Mutating a minibinder against the FAD assembly factor SdhE

The target is the FAD assembly factor SdhE from Gammaproteobacteria.

Target sequence: MVDDIELNRLSWHSRRGMLELDVLLVPFVKEAYPNLDAEDQARFRKLLACEDQDMFGWFMRREEPADPDLRRMVTIILDRVQPK

Starting minibinder: SVLRAILEEFKHENQYLATLILNALSAPDDPRKRERWIRDQARIMMRYPPRTTLSMIDRIERIIRREDVDERERRRMLRHLEHLRRIVIELAQ

In silico complex, binder last:
Amino acid sequence: MVDDIELNRLSWHSRRGMLELDVLLVPFVKEAYPNLDAEDQARFRKLLACEDQDMFGWFMRREEPADPDLRRMVTIILDRVQPK
Amino acid sequence: SVLRAILEEFKHENQYLATLILNALSAPDDPRKRERWIRDQARIMMRYPPRTTLSMIDRIERIIRREDVDERERRRMLRHLEHLRRIVIELAQ
Repeated sequence: MVDDIELNRLSWHSRRGMLELDVLLVPFVKEAYPNLDAEDQARFRKLLACEDQDMFGWFMRREEPADPDLRRMVTIILDRVQPK
Repeated sequence: SVLRAILEEFKHENQYLATLILNALSAPDDPRKRERWIRDQARIMMRYPPRTTLSMIDRIERIIRREDVDERERRRMLRHLEHLRRIVIELAQ
């Protein structure tokens, strides 16, 4: 179970100030992150440690992360906002 | 800003698709790179029904025309948006 303190810290960290990222990351923390298993939660925290420009390139599908954990997390985030 | 106005317009819809369209408008100045950039984004948009994407393009065009932006930047955005529209139509055939 994700406690309120951790969720608040993640919400704070997820607000990057770049609107293109915020529209994906902020709702994800509120709506999806609590339901992830521990490994995927760790992958999300790893993603948040990356630079904004790297994440932007990944979310726009201009680039793909070399790290399999990051690739998995980008996929999970984008699957929420794309058709089946 | 135009970005904020567009994302607010689609706050109850697919904001990611709106962001893909906006990224296509940020294409490089070089014609070959511009064509590739816009085409690559359009291919990603093919995951969505073409009518959905084209409708969103029309709505974004209206926002660009009404917002307080530099006229040179407005022309650039509208030019790239029209280019995107044509490619989406092409790919949907």

All structures here are predicted, and every effect on binding is computed from them rather than measured.

The first step, p.Leu3Thr/p.Gln41Arg, is predicted to make the design bind far worse. In the starting binder, Leu3 of helix 1 rests against target Leu19 and Glu20, while Gln41 of helix 3 hydrogen-bonds to target Arg62. The variant cannot be placed reliably on the target. The new arginine may repel Arg62, but either mutation could be responsible. The starting design remains the running best.

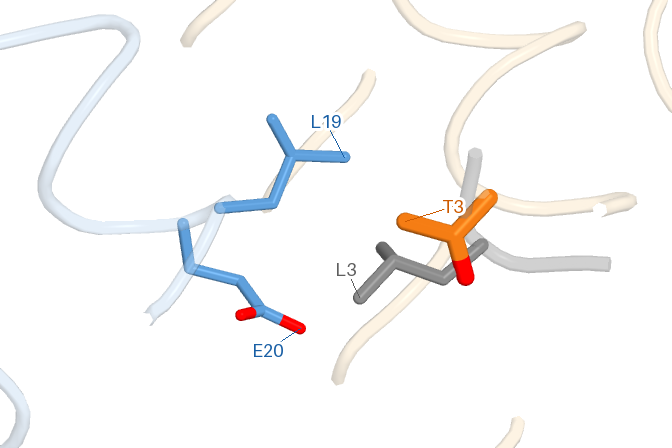
The p.Leu3Thr site, with the old side chain in gray, the new one in orange, and target Leu19 and Glu20 in blue. These views use one predicted model apiece and draw its polar contacts as dashes; some don't hold up in repeat predictions, and the text doesn't count them.

What p.Leu7Gly/p.Asn23Gly does to the binder is lower its predicted affinity. Binder Leu7, in helix 1, touches target Leu19, and binder Asn23, in helix 2, lies against target Phe56 and Met60. Glycine offers no side chain for packing and tends to loosen helices, which may explain why no dependable complex emerges. The pair is dropped.

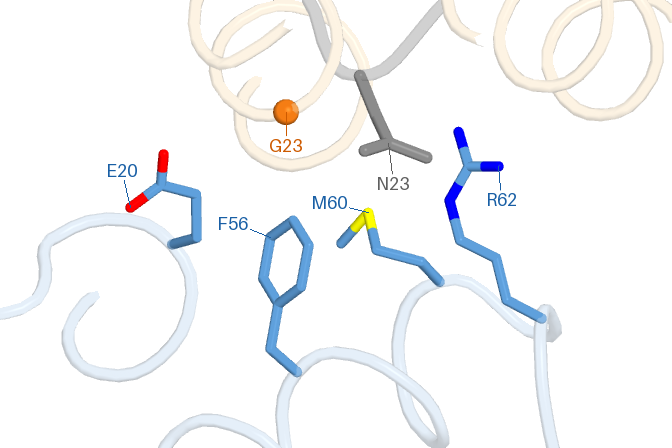
The p.Asn23Gly site with target Glu20, Phe56, Met60 and Arg62.

The p.Leu3Phe/p.Tyr48Ser variant's computed affinity falls steeply. Tyr48, in a binder loop, hydrogen-bonds to the backbone of target Val81 and leans on target Gln82 and Pro83. Serine is probably too short to do the same, although the variant's placement is uncertain and the bulkier residue at binder position 3 may also contribute. Neither mutation is kept.

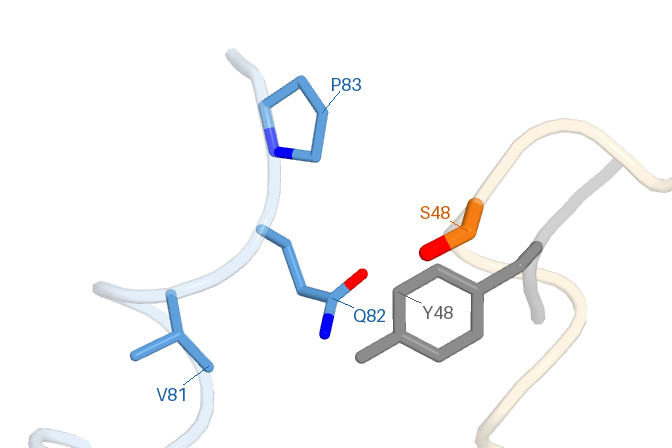
The p.Tyr48Ser site with target Val81, Gln82 and Pro83.

The mutation p.Ile44Val is worth a look, because it greatly improves predicted binding. Both side chains reach from helix 3 to target Arg61. Elsewhere, binder Asn23 gains a hydrogen bond to target Arg62, and binder Gln41 gains one to the backbone of target Met60. Valine, one carbon smaller but still nonpolar, may let its neighbours settle closer. This variant becomes the running best.

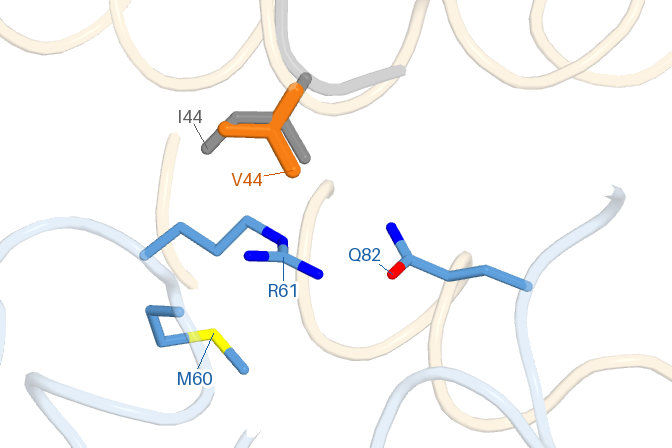
The p.Ile44Val site with target Met60, Arg61 and Gln82.

Added to that design, p.Tyr48Trp makes it bind far worse in the prediction, leaving no trustworthy arrangement of the two chains. Tryptophan is aromatic too, but it is larger and lacks tyrosine's hydroxyl. The fit against target Val81, Gln82 and Pro83 therefore seems to need more than a ring. Tyrosine stays.

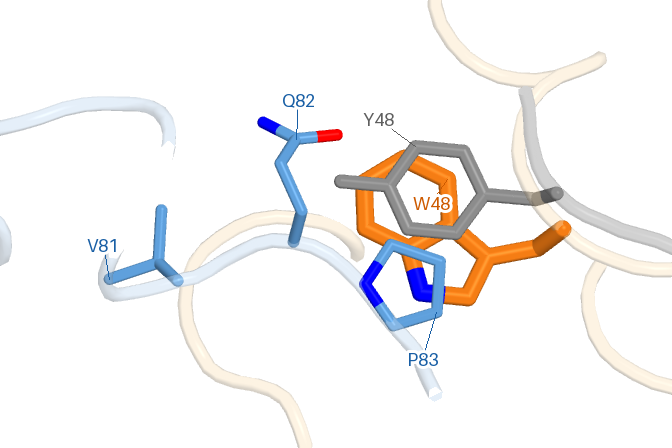
The p.Tyr48Trp site with target Val81, Gln82 and Pro83.

The effect of p.Arg47Leu is to lower modelled affinity sharply. Binder Arg47, in helix 3, touches target Gln82 and sits near the like charge of target Arg61, so removing its charge might seem helpful. Yet the leucine variant finds no convincing placement, perhaps because these polar surroundings suit a side chain that can form hydrogen bonds. Arginine is retained.

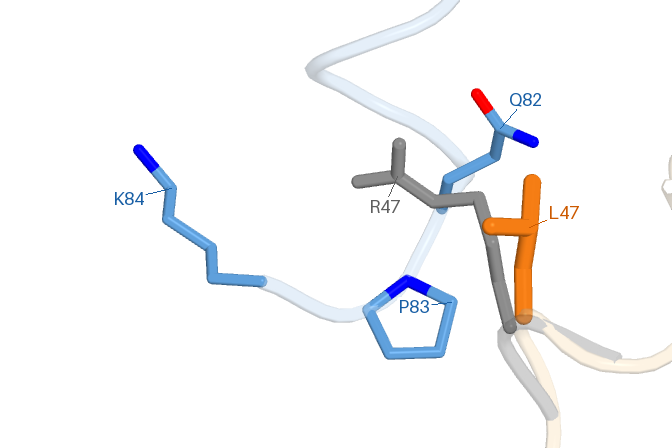
The p.Arg47Leu variant laid onto the earlier design's pose, with target Gln82, Pro83 and Lys84.

The p.Leu3Lys variant's predicted affinity increases. Lysine's long carbon chain preserves the packing against target Leu19 and Glu20, and its charged tip adds a salt bridge to Glu20. That gain apparently outweighs the loss of hydrogen bonds from binder Asn14 to the target Val81 backbone and from binder Asn23 and Gln41 to target Arg62. Lys3 joins Val44 in the running best.

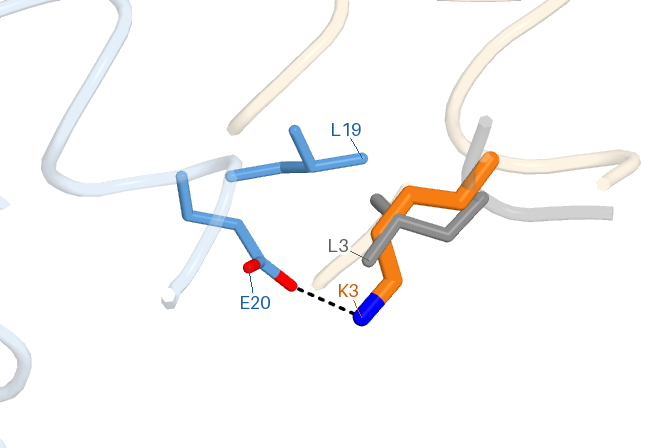
The p.Leu3Lys site with target Leu19 and Glu20.

The next step, p.Arg4Ile, merits attention because it severely impairs computed binding. Binder Arg4, in helix 1, lies against target Leu19, whereas isoleucine makes no consistent contact with the target. Losing that packing is a plausible cause, and the mutation is discarded.

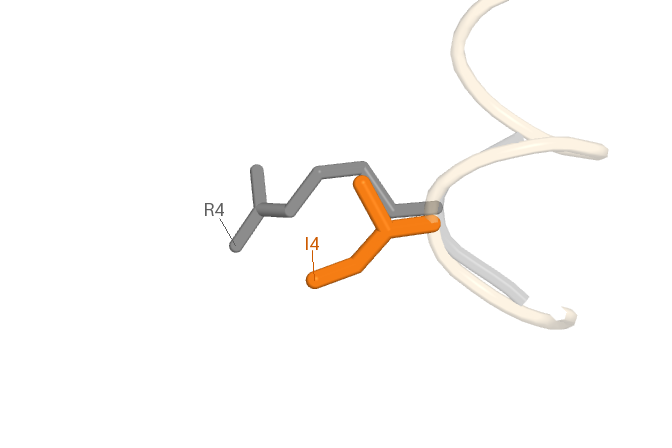
The p.Arg4Ile site, with the old binder laid onto the new pose and no target residue close enough to draw.

With p.Leu7Tyr, the design is expected to bind far worse. Leucine packs against target Leu19, but tyrosine instead touches and hydrogen-bonds to target Asp79. The binder shifts, and its Arg4 also loses Leu19. The new hydrogen bond seems a poor exchange for helix 1's hold on that nonpolar residue, so Leu7 stays.

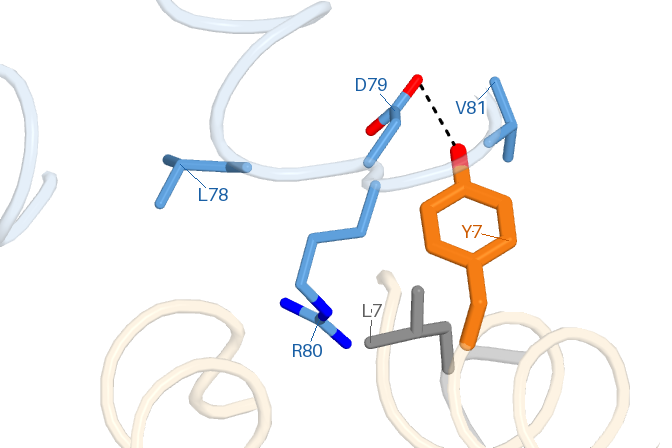
The p.Leu7Tyr site, with the old binder laid onto the new pose beside target Leu78, Asp79, Arg80 and Val81.

What p.Gln15Pro/p.Thr19Ile does is raise predicted affinity. Both positions lie in binder helix 2. Pro15 only grazes target Val23, which Gln15 contacted, while Ile19 keeps threonine's contacts with target Glu20 and Met60 and adds Val23 and Leu24. Binder Leu7 now reaches Val23 too. Binder Arg47 leaves target Arg61 for a salt bridge with target Asp79 and a hydrogen bond to the Pro83 backbone, although binder Trp37 loses its backbone hydrogen bond to target Arg62. Isoleucine plausibly suits this largely nonpolar patch, but the two mutations' effects cannot be separated. Both enter the running best.

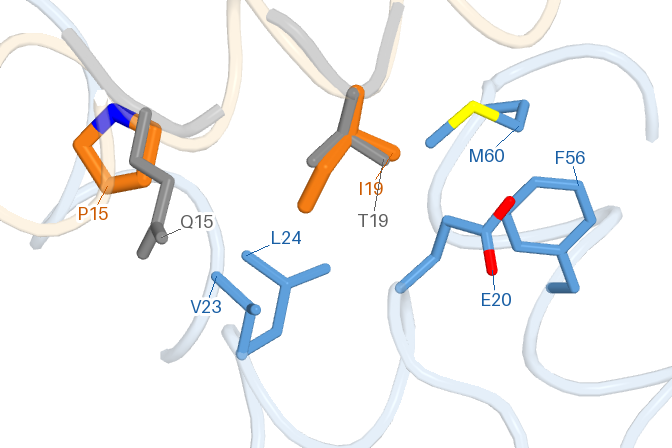
The p.Gln15Pro/p.Thr19Ile sites with target Glu20, Val23, Leu24, Phe56 and Met60.

The p.Tyr16Ser/p.Leu20Val variant's modelled affinity drops greatly. From helix 2, binder Tyr16 nestles among target Leu24, Phe59, Met60, Leu78, Val81 and Gln82 and hydrogen-bonds to the Phe59 backbone, while binder Leu20 meets Met60. Shrinking both probably hollows out the centre of the interface, and no reliable complex is obtained. The pair is rejected.

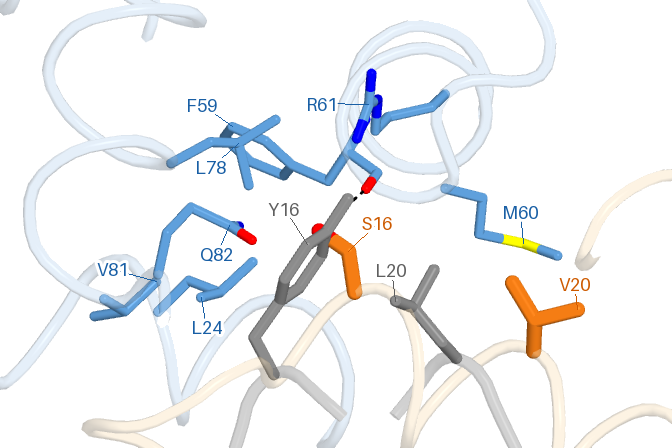
The p.Tyr16Ser/p.Leu20Val sites with target Leu24, Phe59, Met60, Leu78, Val81 and Gln82.

The mutation p.Val44Asp is instructive because it impairs predicted binding. Aspartate might be expected to pair with target Arg61, but it gives up valine's contact there and merely brushes target Met60. Binder Ile19, Leu20 and Asn23 lose their packing against target Val23, Met60 and Phe56 respectively, and new contacts from binder Leu7, Lys11 and Pro15 apparently do not compensate. Valine stays.

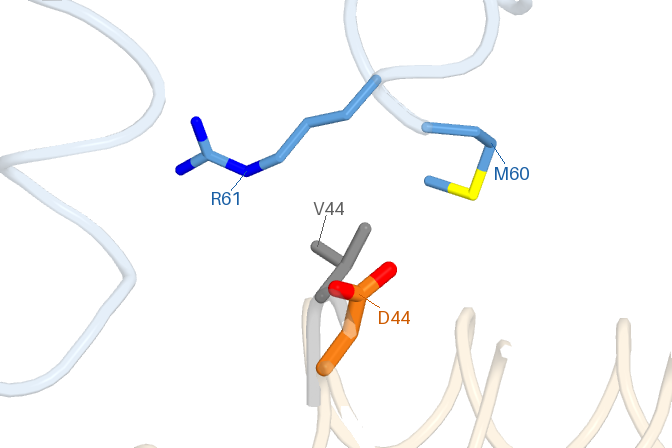
The p.Val44Asp site with target Met60 and Arg61.

With p.Arg34Glu, the design is predicted to bind about as well as before. Neither side chain at this helix 3 position steadily engages the target, which probably explains why reversing the charge matters little. Binder Leu7 picks up a contact with target Glu20, but the running best is unchanged.

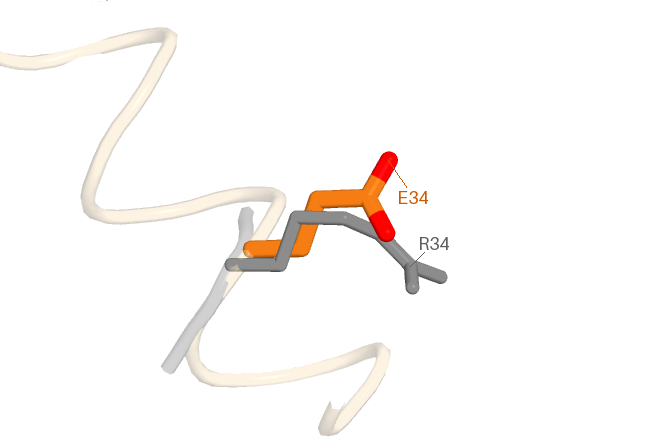
The p.Arg34Glu site, with no target residue close enough to draw.

The effect of p.Arg4Pro is to leave computed affinity about the same. Unlike the isoleucine tried in an earlier background, proline keeps the contact with target Leu19, suggesting that packing matters more here than positive charge. The mutation is not carried forward.

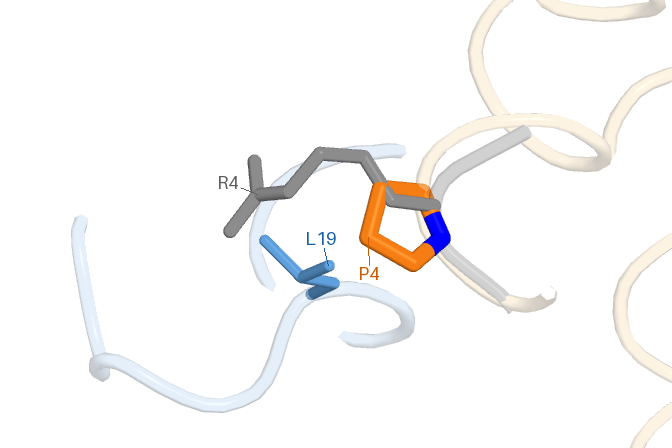
The p.Arg4Pro site with target Leu19.

The p.Trp37Asp variant's predicted affinity is roughly maintained. Binder Trp37, in helix 3, rests on target Arg62, while aspartate forms no lasting contact despite its complementary charge. The tryptophan's packing thus appears dispensable, though the running best keeps it.

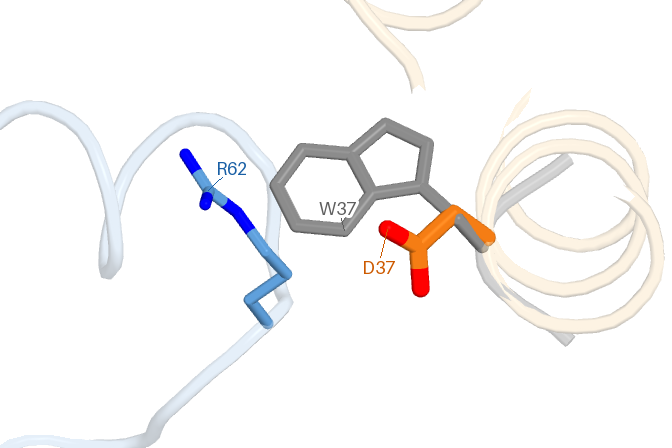
The p.Trp37Asp site with target Arg62.

The mutation p.Arg47Asn deserves a look because it hardly moves modelled binding. Arginine's salt bridge to target Asp79 and hydrogen bond to the Pro83 backbone give way to a hydrogen bond with target Gln82, and binder Ile19 gains contact with target Phe56. Compared with leucine, tried in an earlier background, this suggests that polarity counts for more than charge. The running best keeps Arg47.

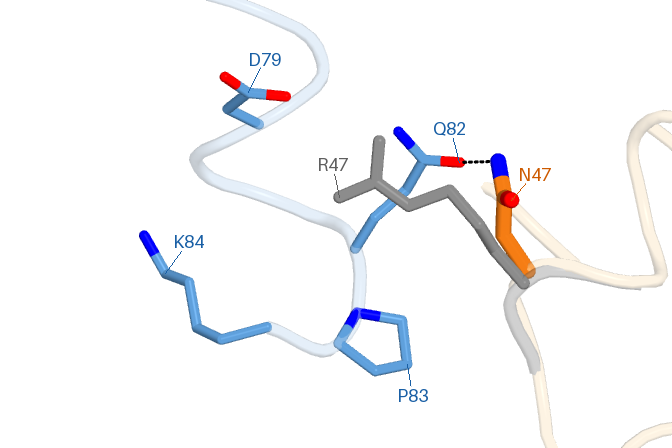
The p.Arg47Asn site with target Asp79, Gln82, Pro83 and Lys84.

The best design overall is p.Leu3Lys/p.Gln15Pro/p.Thr19Ile/p.Ile44Val. Its interface is modelled with confidence, and it is predicted to bind far better than the starting design.

Final sequence: SVKRAILEEFKHENPYLAILILNALSAPDDPRKRERWIRDQARVMMRYPPRTTLSMIDRIERIIRREDVDERERRRMLRHLEHLRRIVIELAQ

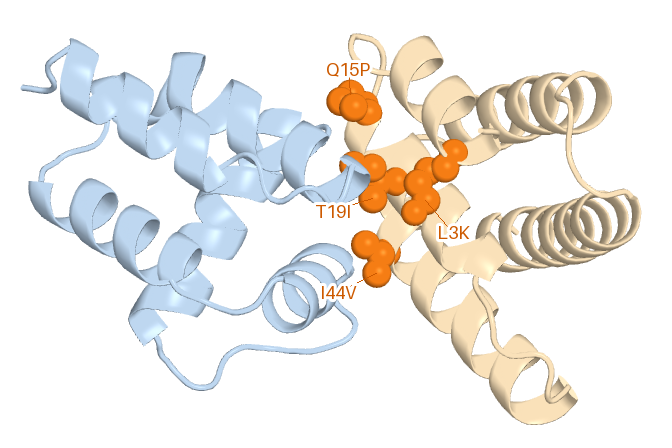
The whole final complex, with the target in pale blue, the binder in pale orange and the side chains that differ from the start as orange spheres.

Against SdhE, the predictions favor a binder whose helix 2 covers the nonpolar surface around target Val23, Leu24 and Met60 with large side chains. Binder Tyr16, Ile19 and Leu20 fill that role, though each was changed only as part of a pair. In helix 1, they favor lysine at position 3 to pair with target Glu20, and both Leu7 and residue 4 in contact with target Leu19. Further along the binder, they favor a small nonpolar residue at 44, a polar hydrogen-bonding one at 47, and tyrosine at 48 to reach the target Val81 backbone. Positions 34 and 37 tolerate acidic residues. The changes to avoid are those that pull helix 1 off target Leu19, strip side chains from the central patch, or put aspartate at 44, leucine at 47 or tryptophan at 48.